# Designing a minibinder for an EF-hand domain-containing protein

The target is an EF-hand domain-containing protein from Euteleostomi.

Target sequence: MSSVNRKLIQALAETISKQVKHFNKTEVECLIRGFNYLVEQNISKNTAGGLDRGRFRSILHDMFGMTDYMIMDGVFRTFDKDNDGSVSVKEWIEGLSVFLRGTLEEKIKCKLSTLLPDSYT

Starting binder sequence: MSERARRLQRFVGGNPEAQRIIFGDPEIAEIFERALDRIDEIVEAAEEDLSEEEKEILKAMLGALLAAMFLLGSPADRRRIVRQIRRFLD

Structure prediction before any mutation:
């Protein structure tokens, strides 16, 4: 049973590491395992393989004691680039790649894509 | 410079603005270090059989998330974040 999950994680890591410039395949495997741990930690199953806004808030609340929804949702939007209400494992790893190891230009583009309102013309 | 400060440098060492925001305020730096210490405790207590490398990656992910909260906010947001985390840690 667990060997099937390991093979799926390895295949996913190979795909993501080709698309994300700042982490190698081994690092991506670890990040996927970390993401799965966060998704599975004492949260009822209701995911399509990602972190919705409520679960993301729960992580910030449970790990750091955060209660300010505006701040927590701002952080969530930094990762949820497609603005579909769910942070996929790929979006998670891409966001960490930019914040931990990205160039200044990448960090600025990430913030601009998240912070600019859609109503701008 | 403490061991915790070296972890913080790891996340923001390539970003002078982030260094000034976090290191330039002793209260923010203190709370960030205490929160990283709490993250270490939580990860080391996890029931999963994680390798030492996997533990370090998970700690780095949670530390990066914490840094993002401070960096995205206004100065007023940062003061609110500090109060919330301090209450939680105390």
């Amino acid at each position: 049973m667990s060997s099937v999950n390991r093979k799926l994680i390895q295949a996913l890591a190979e795909t993501i590491s080709k698309q994300v410039k700042h982490f190698n395949k081994t690092e991506v495997e670890c990040l996927i395992r970390g993401f799965n741990y966060l998704v599975e930690q004492n949260i009822s199953k209701n995911t399509a393989g990602g972190l919705d806004r409520g679960r993301f808030r729960s992580i910030l609340h449970d790990m750091f004691g955060m209660t300010d929804y505006m701040i927590m949702d701002g952080v969530f939007r930094t990762f949820d680039k497609d603005n579909d209400g769910s942070v996929s494992v790929k979006e998670w790893i891409e966001g960490l790649s930019v914040f931990l190891r990205g160039t200044l230009e990448e960090k600025i583009k990430c913030k601009l894509s998240t912070l600019l309102p859609d109503s701008y013309t | 410079m403490s061991e915790r400060a070296r972890r913080l440098q790891r996340f923001v060492g390539g970003n002078p603005e982030a260094q000034r925001i976090i290191f330039g305020d002793p209260e923010i730096a203190e709370i960030f270090e205490r929160a990283l210490d709490r993250i270490d405790e939580i990860v080391e207590a996890a029931e999963e059989d994680l390798s030492e490398e996997e533990k370090e990656i998970l700690k780095a992910m949670l530390g990066a998330l914490l840094a993002a909260m401070f960096l995205l906010g206004s100065p007023a947001d940062r003061r609110r974040i500090v109060r919330q985390i301090r209450r939680f840690l105390d």

All structures and binding outcomes here are computed predictions, and none has been measured.

## Round 1: Position 62

The first edit puts isoleucine in place of Leu62, which lies in the binder's fourth helix against the target's Met63. The swap is predicted to leave a weaker binder, so the starting design remains the running best.

The variant cannot be placed reliably on the target. Isoleucine matches leucine in size but branches nearer the backbone, which suggests that shape matters here.

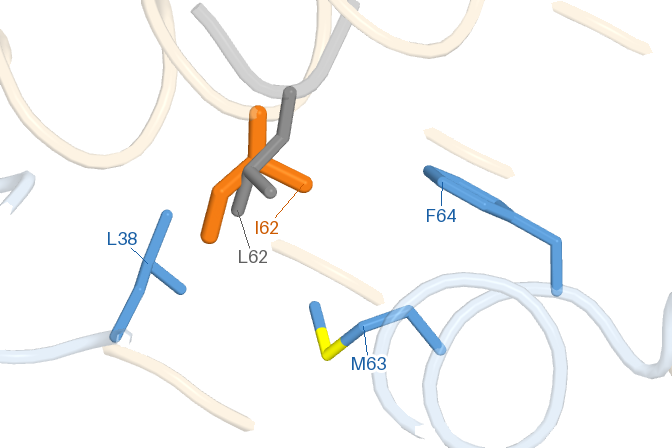
Isoleucine in place of binder Leu62 near target Leu38, Met63 and Phe64, with the old side chain gray, the new one orange and target residues blue. Each close-up shows one of several predicted models, with close polar atoms joined by dashes; some don't hold up in repeat predictions, and the text doesn't count them.

## Round 2: Positions 65 and 88

Methionine goes in place of Leu65, which touches target Phe56, Leu60, Phe64 and Trp92, and histidine in place of Phe88, which meets target Met63, Phe64 and Gly65 from the fifth helix. The result is likely a better binder, and both edits are carried forward.

Met65 trades target Phe64 for Ile59, while binder Ala35 picks up Phe64. His88 hydrogen-bonds to the target's Met63 backbone. A flexible chain may suit the hydrophobic pocket, and a polar ring the exposed backbone, but their contributions cannot be separated.

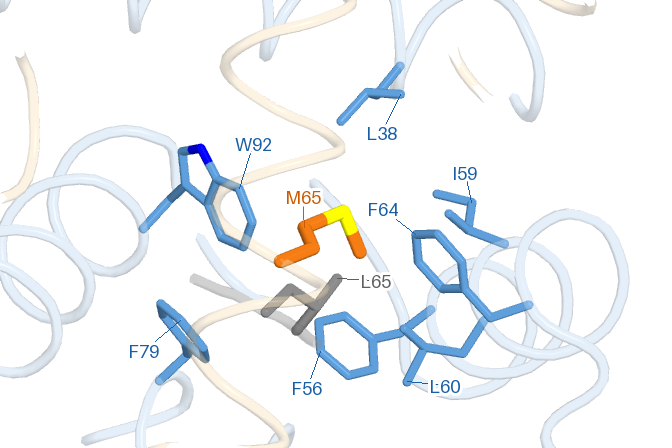
Methionine in place of binder Leu65, among target Phe56, Ile59, Leu60, Phe64 and Trp92.

## Round 3: Positions 39 and 80

Leucine goes in place of Ile39, a third-helix residue resting on target Met63 and Phe64, and tyrosine in place of Arg80, which forms a salt bridge with target Asp68 and touches Ile71. In the model, the pair seems to hurt binding severely and is discarded.

No dependable binding pose emerges. Tyrosine cannot supply the charge that complements the target's aspartate, although altered packing at position 39 could also be responsible.

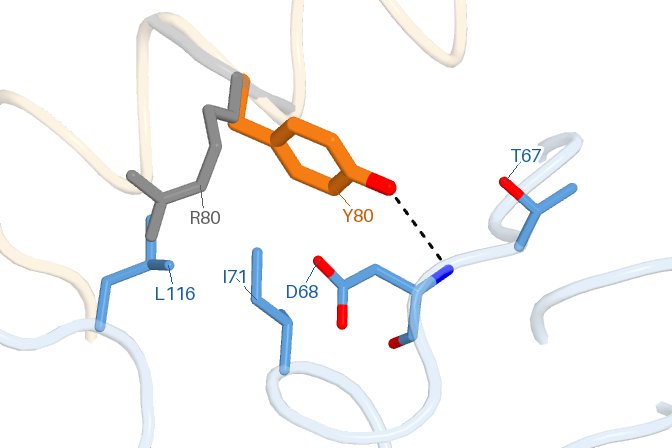
Tyrosine in place of binder Arg80, near target Thr67, Asp68 and Ile71.

## Round 4: Position 61

Glutamine goes in place of Met61, which extends from the fourth helix to target Leu31, Gly34, Leu38 and Trp92. The predicted consequence is greatly strengthened binding, and this design becomes the running best.

Gln61 keeps the target's Leu31 and Gly34, exchanges Leu38 for Leu96, and hydrogen-bonds to Trp92. Binder Asp49 and Glu54 also gain contacts with target Arg33. Glutamine probably succeeds by retaining methionine's reach while offering a partner to the tryptophan's ring NH. Even a largely hydrophobic site can hold a polar group worth satisfying.

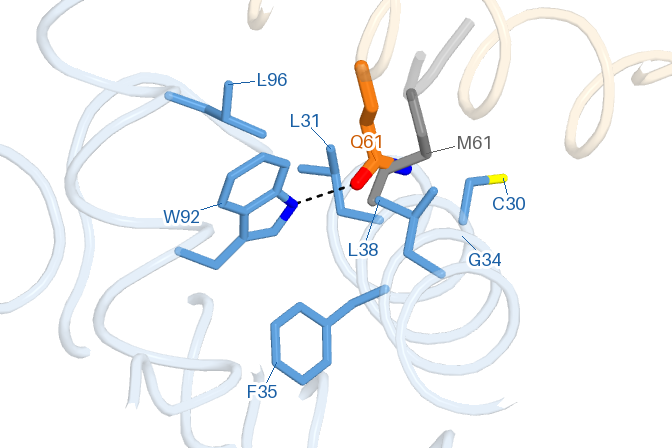
Glutamine in place of binder Met61, among target Leu31, Gly34, Leu38, Trp92 and Leu96.

## Round 5: Positions 11 and 62

Tyrosine goes in place of Phe11, which grazes target Leu100 and Arg101 from the first helix, and phenylalanine in place of Leu62, now touching target Leu38 and Met63. Against the running best, the variant's computed binding is worse, and neither edit stays.

Tyr11 remains peripheral. Phe62 keeps leucine's partners, but binder Leu58 loses target Leu38 and binder Glu54 loses its packing on target Arg33. The larger ring may displace its neighbors, though this pair cannot establish that.

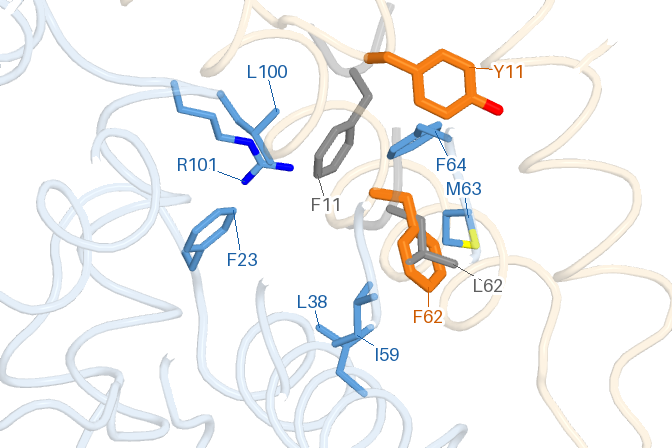
Phenylalanine in place of binder Leu62 and tyrosine in place of Phe11, with target Leu38, Met63, Leu100 and Arg101.

## Round 6: Positions 67 and 88

Valine goes in place of Ala67, which faces target Phe99, and tryptophan in place of His88, which now hydrogen-bonds to the backbone of target Asp62 and Met63. Predicted binding moves sharply downward, so the running best stands.

The model finds no convincing complex. Both edits add bulk, and either could crowd the interface. Tryptophan may also be unable to reproduce histidine's hydrogen-bond geometry.

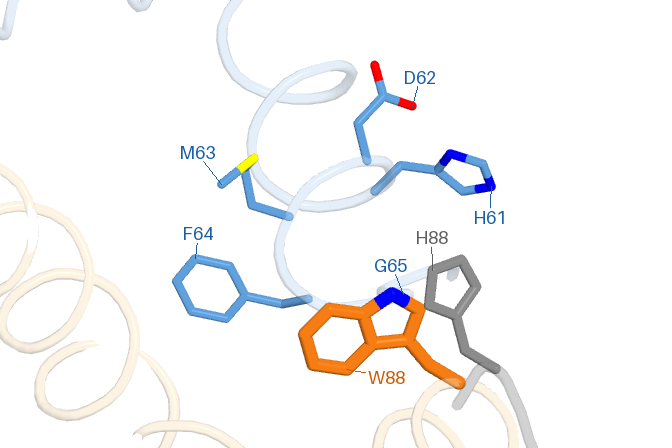
Tryptophan in place of binder His88, beside target Asp62, Met63, Phe64 and Gly65.

## Round 7: Positions 61 and 69

Serine goes in place of Gln61, the hydrogen-bond partner of target Trp92, and leucine in place of Met69, which contacts target Met66, Ile71 and Met72. These swaps are expected to leave a weaker binder and are dropped.

Ser61 touches only target Gly34, and Leu69 meets target Leu60 and Met66 but misses Ile71 and Met72. Both side chains are shorter, so lost reach is a plausible cause. Serine is polar, yet makes no bond to the tryptophan.

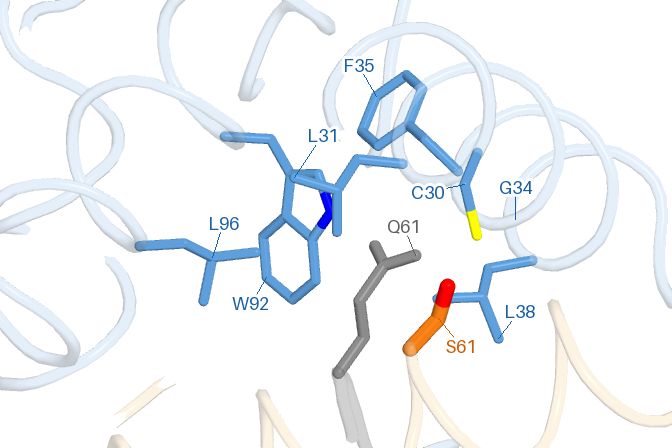
Serine in place of binder Gln61, near target Leu31, Gly34, Trp92 and Leu96.

## Round 8: Position 50

Phenylalanine goes in place of Leu50, a loop residue that only brushes target Arg33. This binder is likely on par with the running best, which is retained.

Phe50 lies against target Arg33 and Tyr37, both reasonable partners for an aromatic ring. However, binder Gln61 loses its hydrogen bond to target Trp92, so gains and losses may cancel.

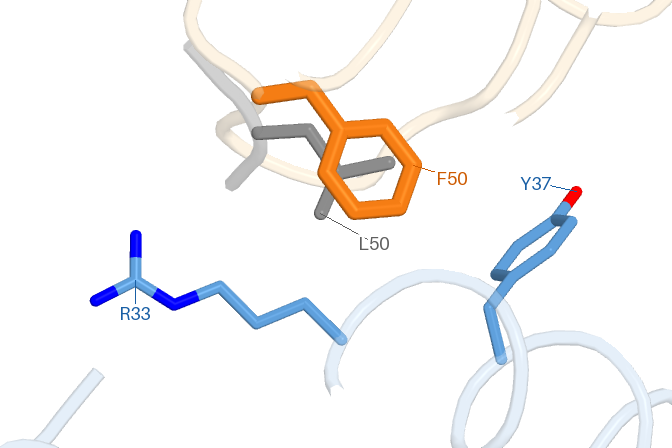
Phenylalanine in place of binder Leu50, beside target Arg33 and Tyr37.

## Round 9: Position 85

Threonine goes in place of Ile85, a fifth-helix residue resting on target Phe64 and Met66. The edit seems neutral for predicted binding and is not adopted.

Thr85 gives up that packing and hydrogen-bonds to the target's Phe64 backbone, apparently an even trade. A salt bridge also appears between binder Glu17 and target Lys111.

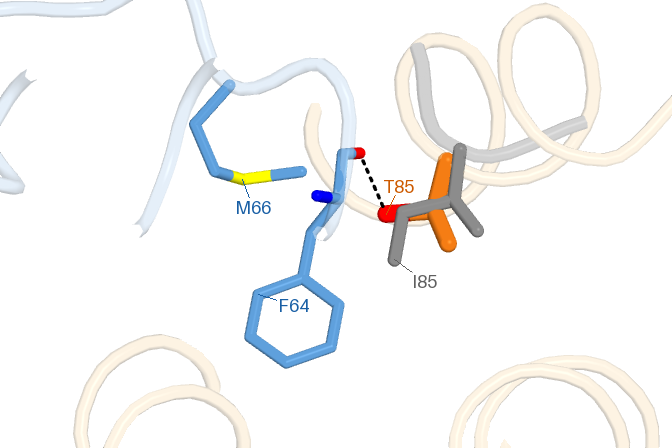
Threonine in place of binder Ile85, beside target Phe64 and Met66.

## Round 10: Positions 65 and 77

Tryptophan goes in place of Met65, which sits among target Phe56, Ile59, Leu60 and Trp92, and methionine in place of Asp77, which touches target Ile71. The modelled consequence is weakened binding, and both edits are set aside.

Trp65 adds target Leu38 to its partners, and Met77 still meets target Ile71. Meanwhile, binder Asp49 and Glu54 lose contacts with target Arg33, and binder Glu53 with target Cys30. The big ring may shift the helix, although the edit at 77 could contribute.

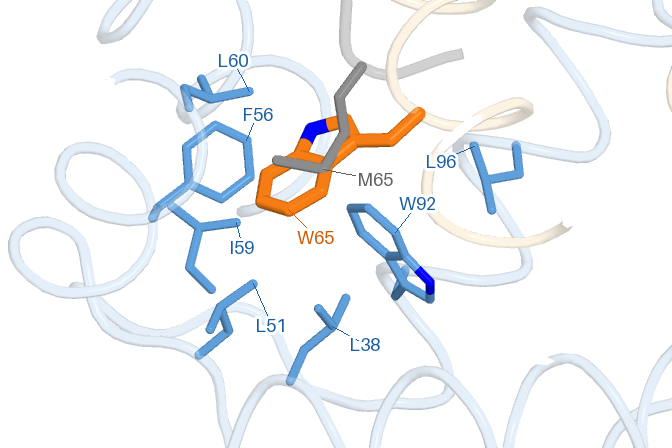
Tryptophan in place of binder Met65, among target Leu38, Phe56, Ile59, Leu60 and Trp92.

## Round 11: Positions 61 and 88

Tyrosine goes in place of Gln61 and valine in place of His88, the residues that hydrogen-bond to target Trp92 and to the target's Asp62–Met63 backbone, respectively. The variant's computed binding is far worse than that of the running best, and it is rejected.

Its position on the target is uncertain. Tyrosine may be too large for glutamine's site, and valine's side chain cannot form hydrogen bonds. Either could account for the loss.

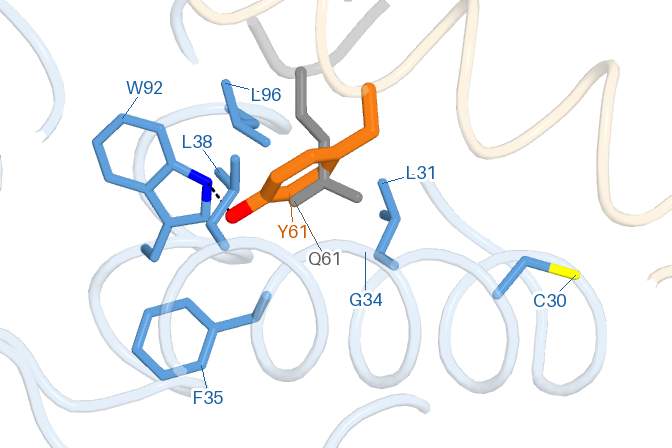
Tyrosine in place of binder Gln61, near target Leu31, Gly34, Trp92 and Leu96.

## Round 12: Position 62

Phenylalanine again goes in place of Leu62, next to target Leu38 and Met63, this time alone. Predicted binding moves downward, and leucine stays.

Phe62 keeps both partners, but as in round 5, binder Leu58 loses target Leu38 and binder Glu54 loses packing on target Arg33. The ring is therefore enough to cause a decline in the model. Since isoleucine also fares worse, the site seems to select for leucine's shape as well as its hydrophobicity.

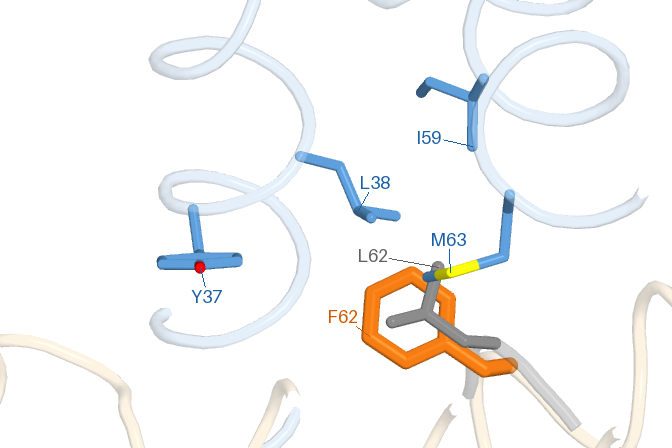
Phenylalanine in place of binder Leu62, near target Tyr37, Leu38, Ile59 and Met63.

## Round 13: Positions 42 and 68

Glutamate goes in place of Ile42, which touches target Met63, and tryptophan in place of Ala68, which faces target Val75 and Phe99. The swaps are predicted to leave an equally good binder and are not carried forward.

Glu42 still touches target Met63, while Trp68 extends to target Thr78, Phe79 and Gly95. There appears to be room for the ring. Either its extra contacts add little, or placing a charge at 42 offsets them.

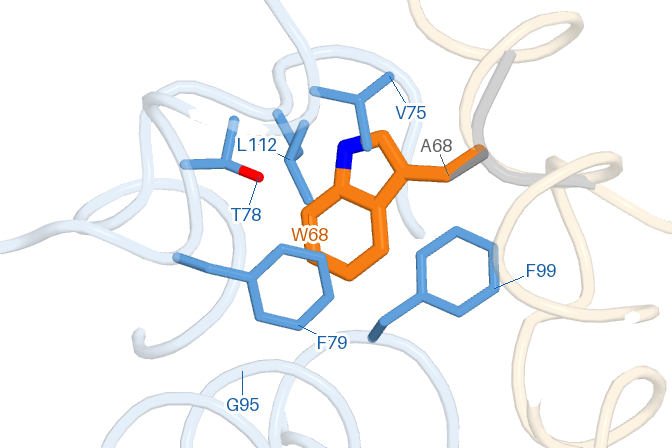
Tryptophan in place of binder Ala68, among target Val75, Thr78, Phe79, Gly95 and Phe99.

## Round 14: Positions 63 and 85

Isoleucine goes in place of Gly63, a fourth-helix residue with no consistent target contact, and threonine in place of Ile85, which rests on target Phe64 and Met66. This is likely a better binder, and it becomes the running best with both edits.

Thr85 touches target Phe64 and hydrogen-bonds to its backbone, and binder Glu17 again pairs with target Lys111. Because threonine alone is neutral in round 9, the gain points to Ile63, by itself or in combination. Ile63 makes no lasting target contact, so the contacts do not explain its effect. Replacing a flexible glycine may steady the helix.

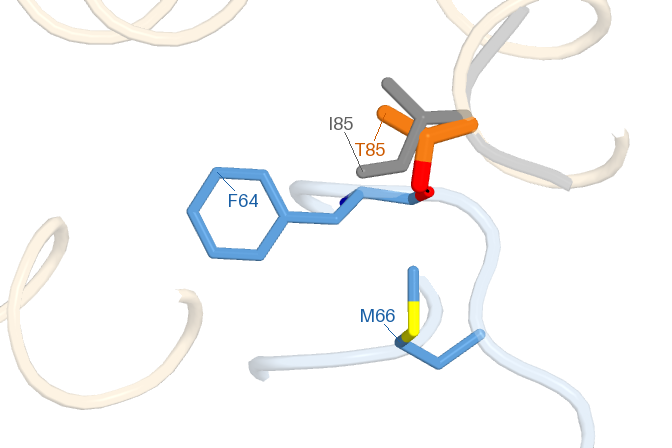
Threonine in place of binder Ile85, next to target Phe64 and Met66.

## Round 15: Position 58

Alanine goes in place of Leu58, which covers target Gly34, Tyr37 and Leu38 from the fourth helix. The edit seems to hurt predicted binding badly and is discarded.

Ala58 only skims target Tyr37, and binder Glu48 loses its contact with that tyrosine. Glycine has no side chain, so the target probably presents a hollow here that leucine fills and alanine cannot.

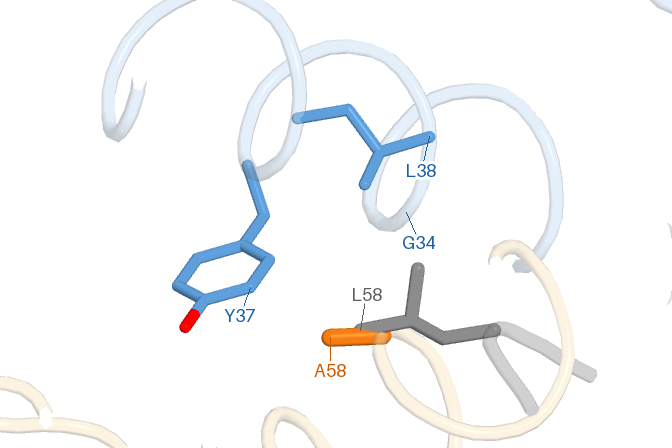
Alanine in place of binder Leu58, facing target Gly34, Tyr37 and Leu38.

## Round 16: Positions 17 and 58

Aspartate goes in place of Glu17, the second-helix partner of target Lys111, and threonine in place of Leu58, over target Gly34, Tyr37 and Leu38. The expected consequence is weakened binding, so neither edit is kept.

Asp17 loses the salt bridge, and Thr58 keeps target Gly34 and Tyr37 but misses Leu38. Both may simply be too short. The result agrees with a need for bulk at 58, though it does not isolate that edit.

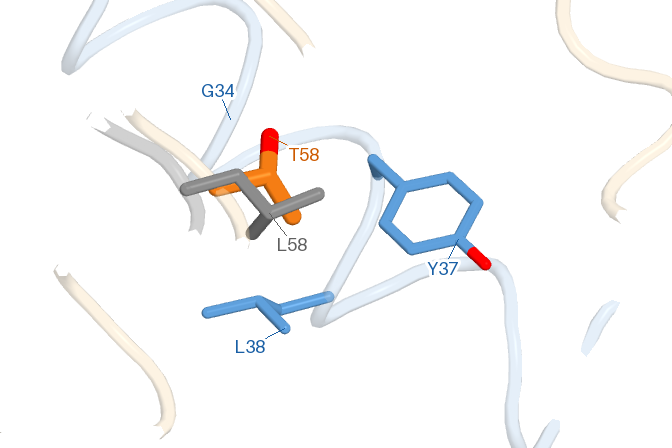
Threonine in place of binder Leu58, facing target Gly34, Tyr37 and Leu38.

## What the predictions favor

The best design comes from round 14 and is predicted to bind far better than the start, with a confidently modelled interface. It carries the edits to Gln61, Ile63, Met65, Thr85 and His88.

Final binder sequence: MSERARRLQRFVGGNPEAQRIIFGDPEIAEIFERALDRIDEIVEAAEEDLSEEEKEILKAQLIAMLAAMFLLGSPADRRRIVRQTRRHLD

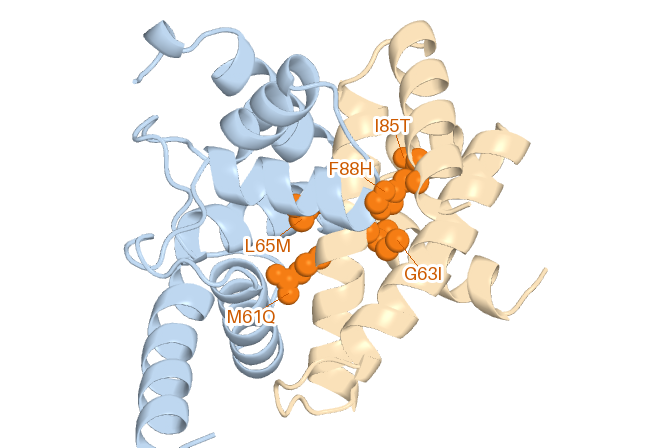
The final complex, with the target pale blue, the binder pale orange and side chains that differ from the start as orange spheres.

The binder's fourth helix carries the core of the interface. The predictions favor leucine at 58 over the target's Gly34, Tyr37 and Leu38, leucine at 62 against the target's Met63, and glutamine at 61, long and polar enough to hydrogen-bond to the target's Trp92. Flexible methionines at 65 and 69 and a non-glycine residue at 63 also appear suitable, though the evidence comes from paired edits.

Around this core, the favored design uses polar groups. Binder His88 and Thr85 hydrogen-bond to the target's backbone from Asp62 to Phe64, while binder Arg80, Glu54 and Glu17 pair with target Asp68, Arg33 and Lys111, respectively.

The predictions argue against shrinking binder position 58 or putting isoleucine or phenylalanine at 62. Less directly, they discourage large rings at 61 and 65, a short side chain at 61, and giving up His88 or Arg80. Rings at 50 and 68 are tolerated but bring no evident gain, so side chains that fit their sites are favored over those that merely touch more of the target.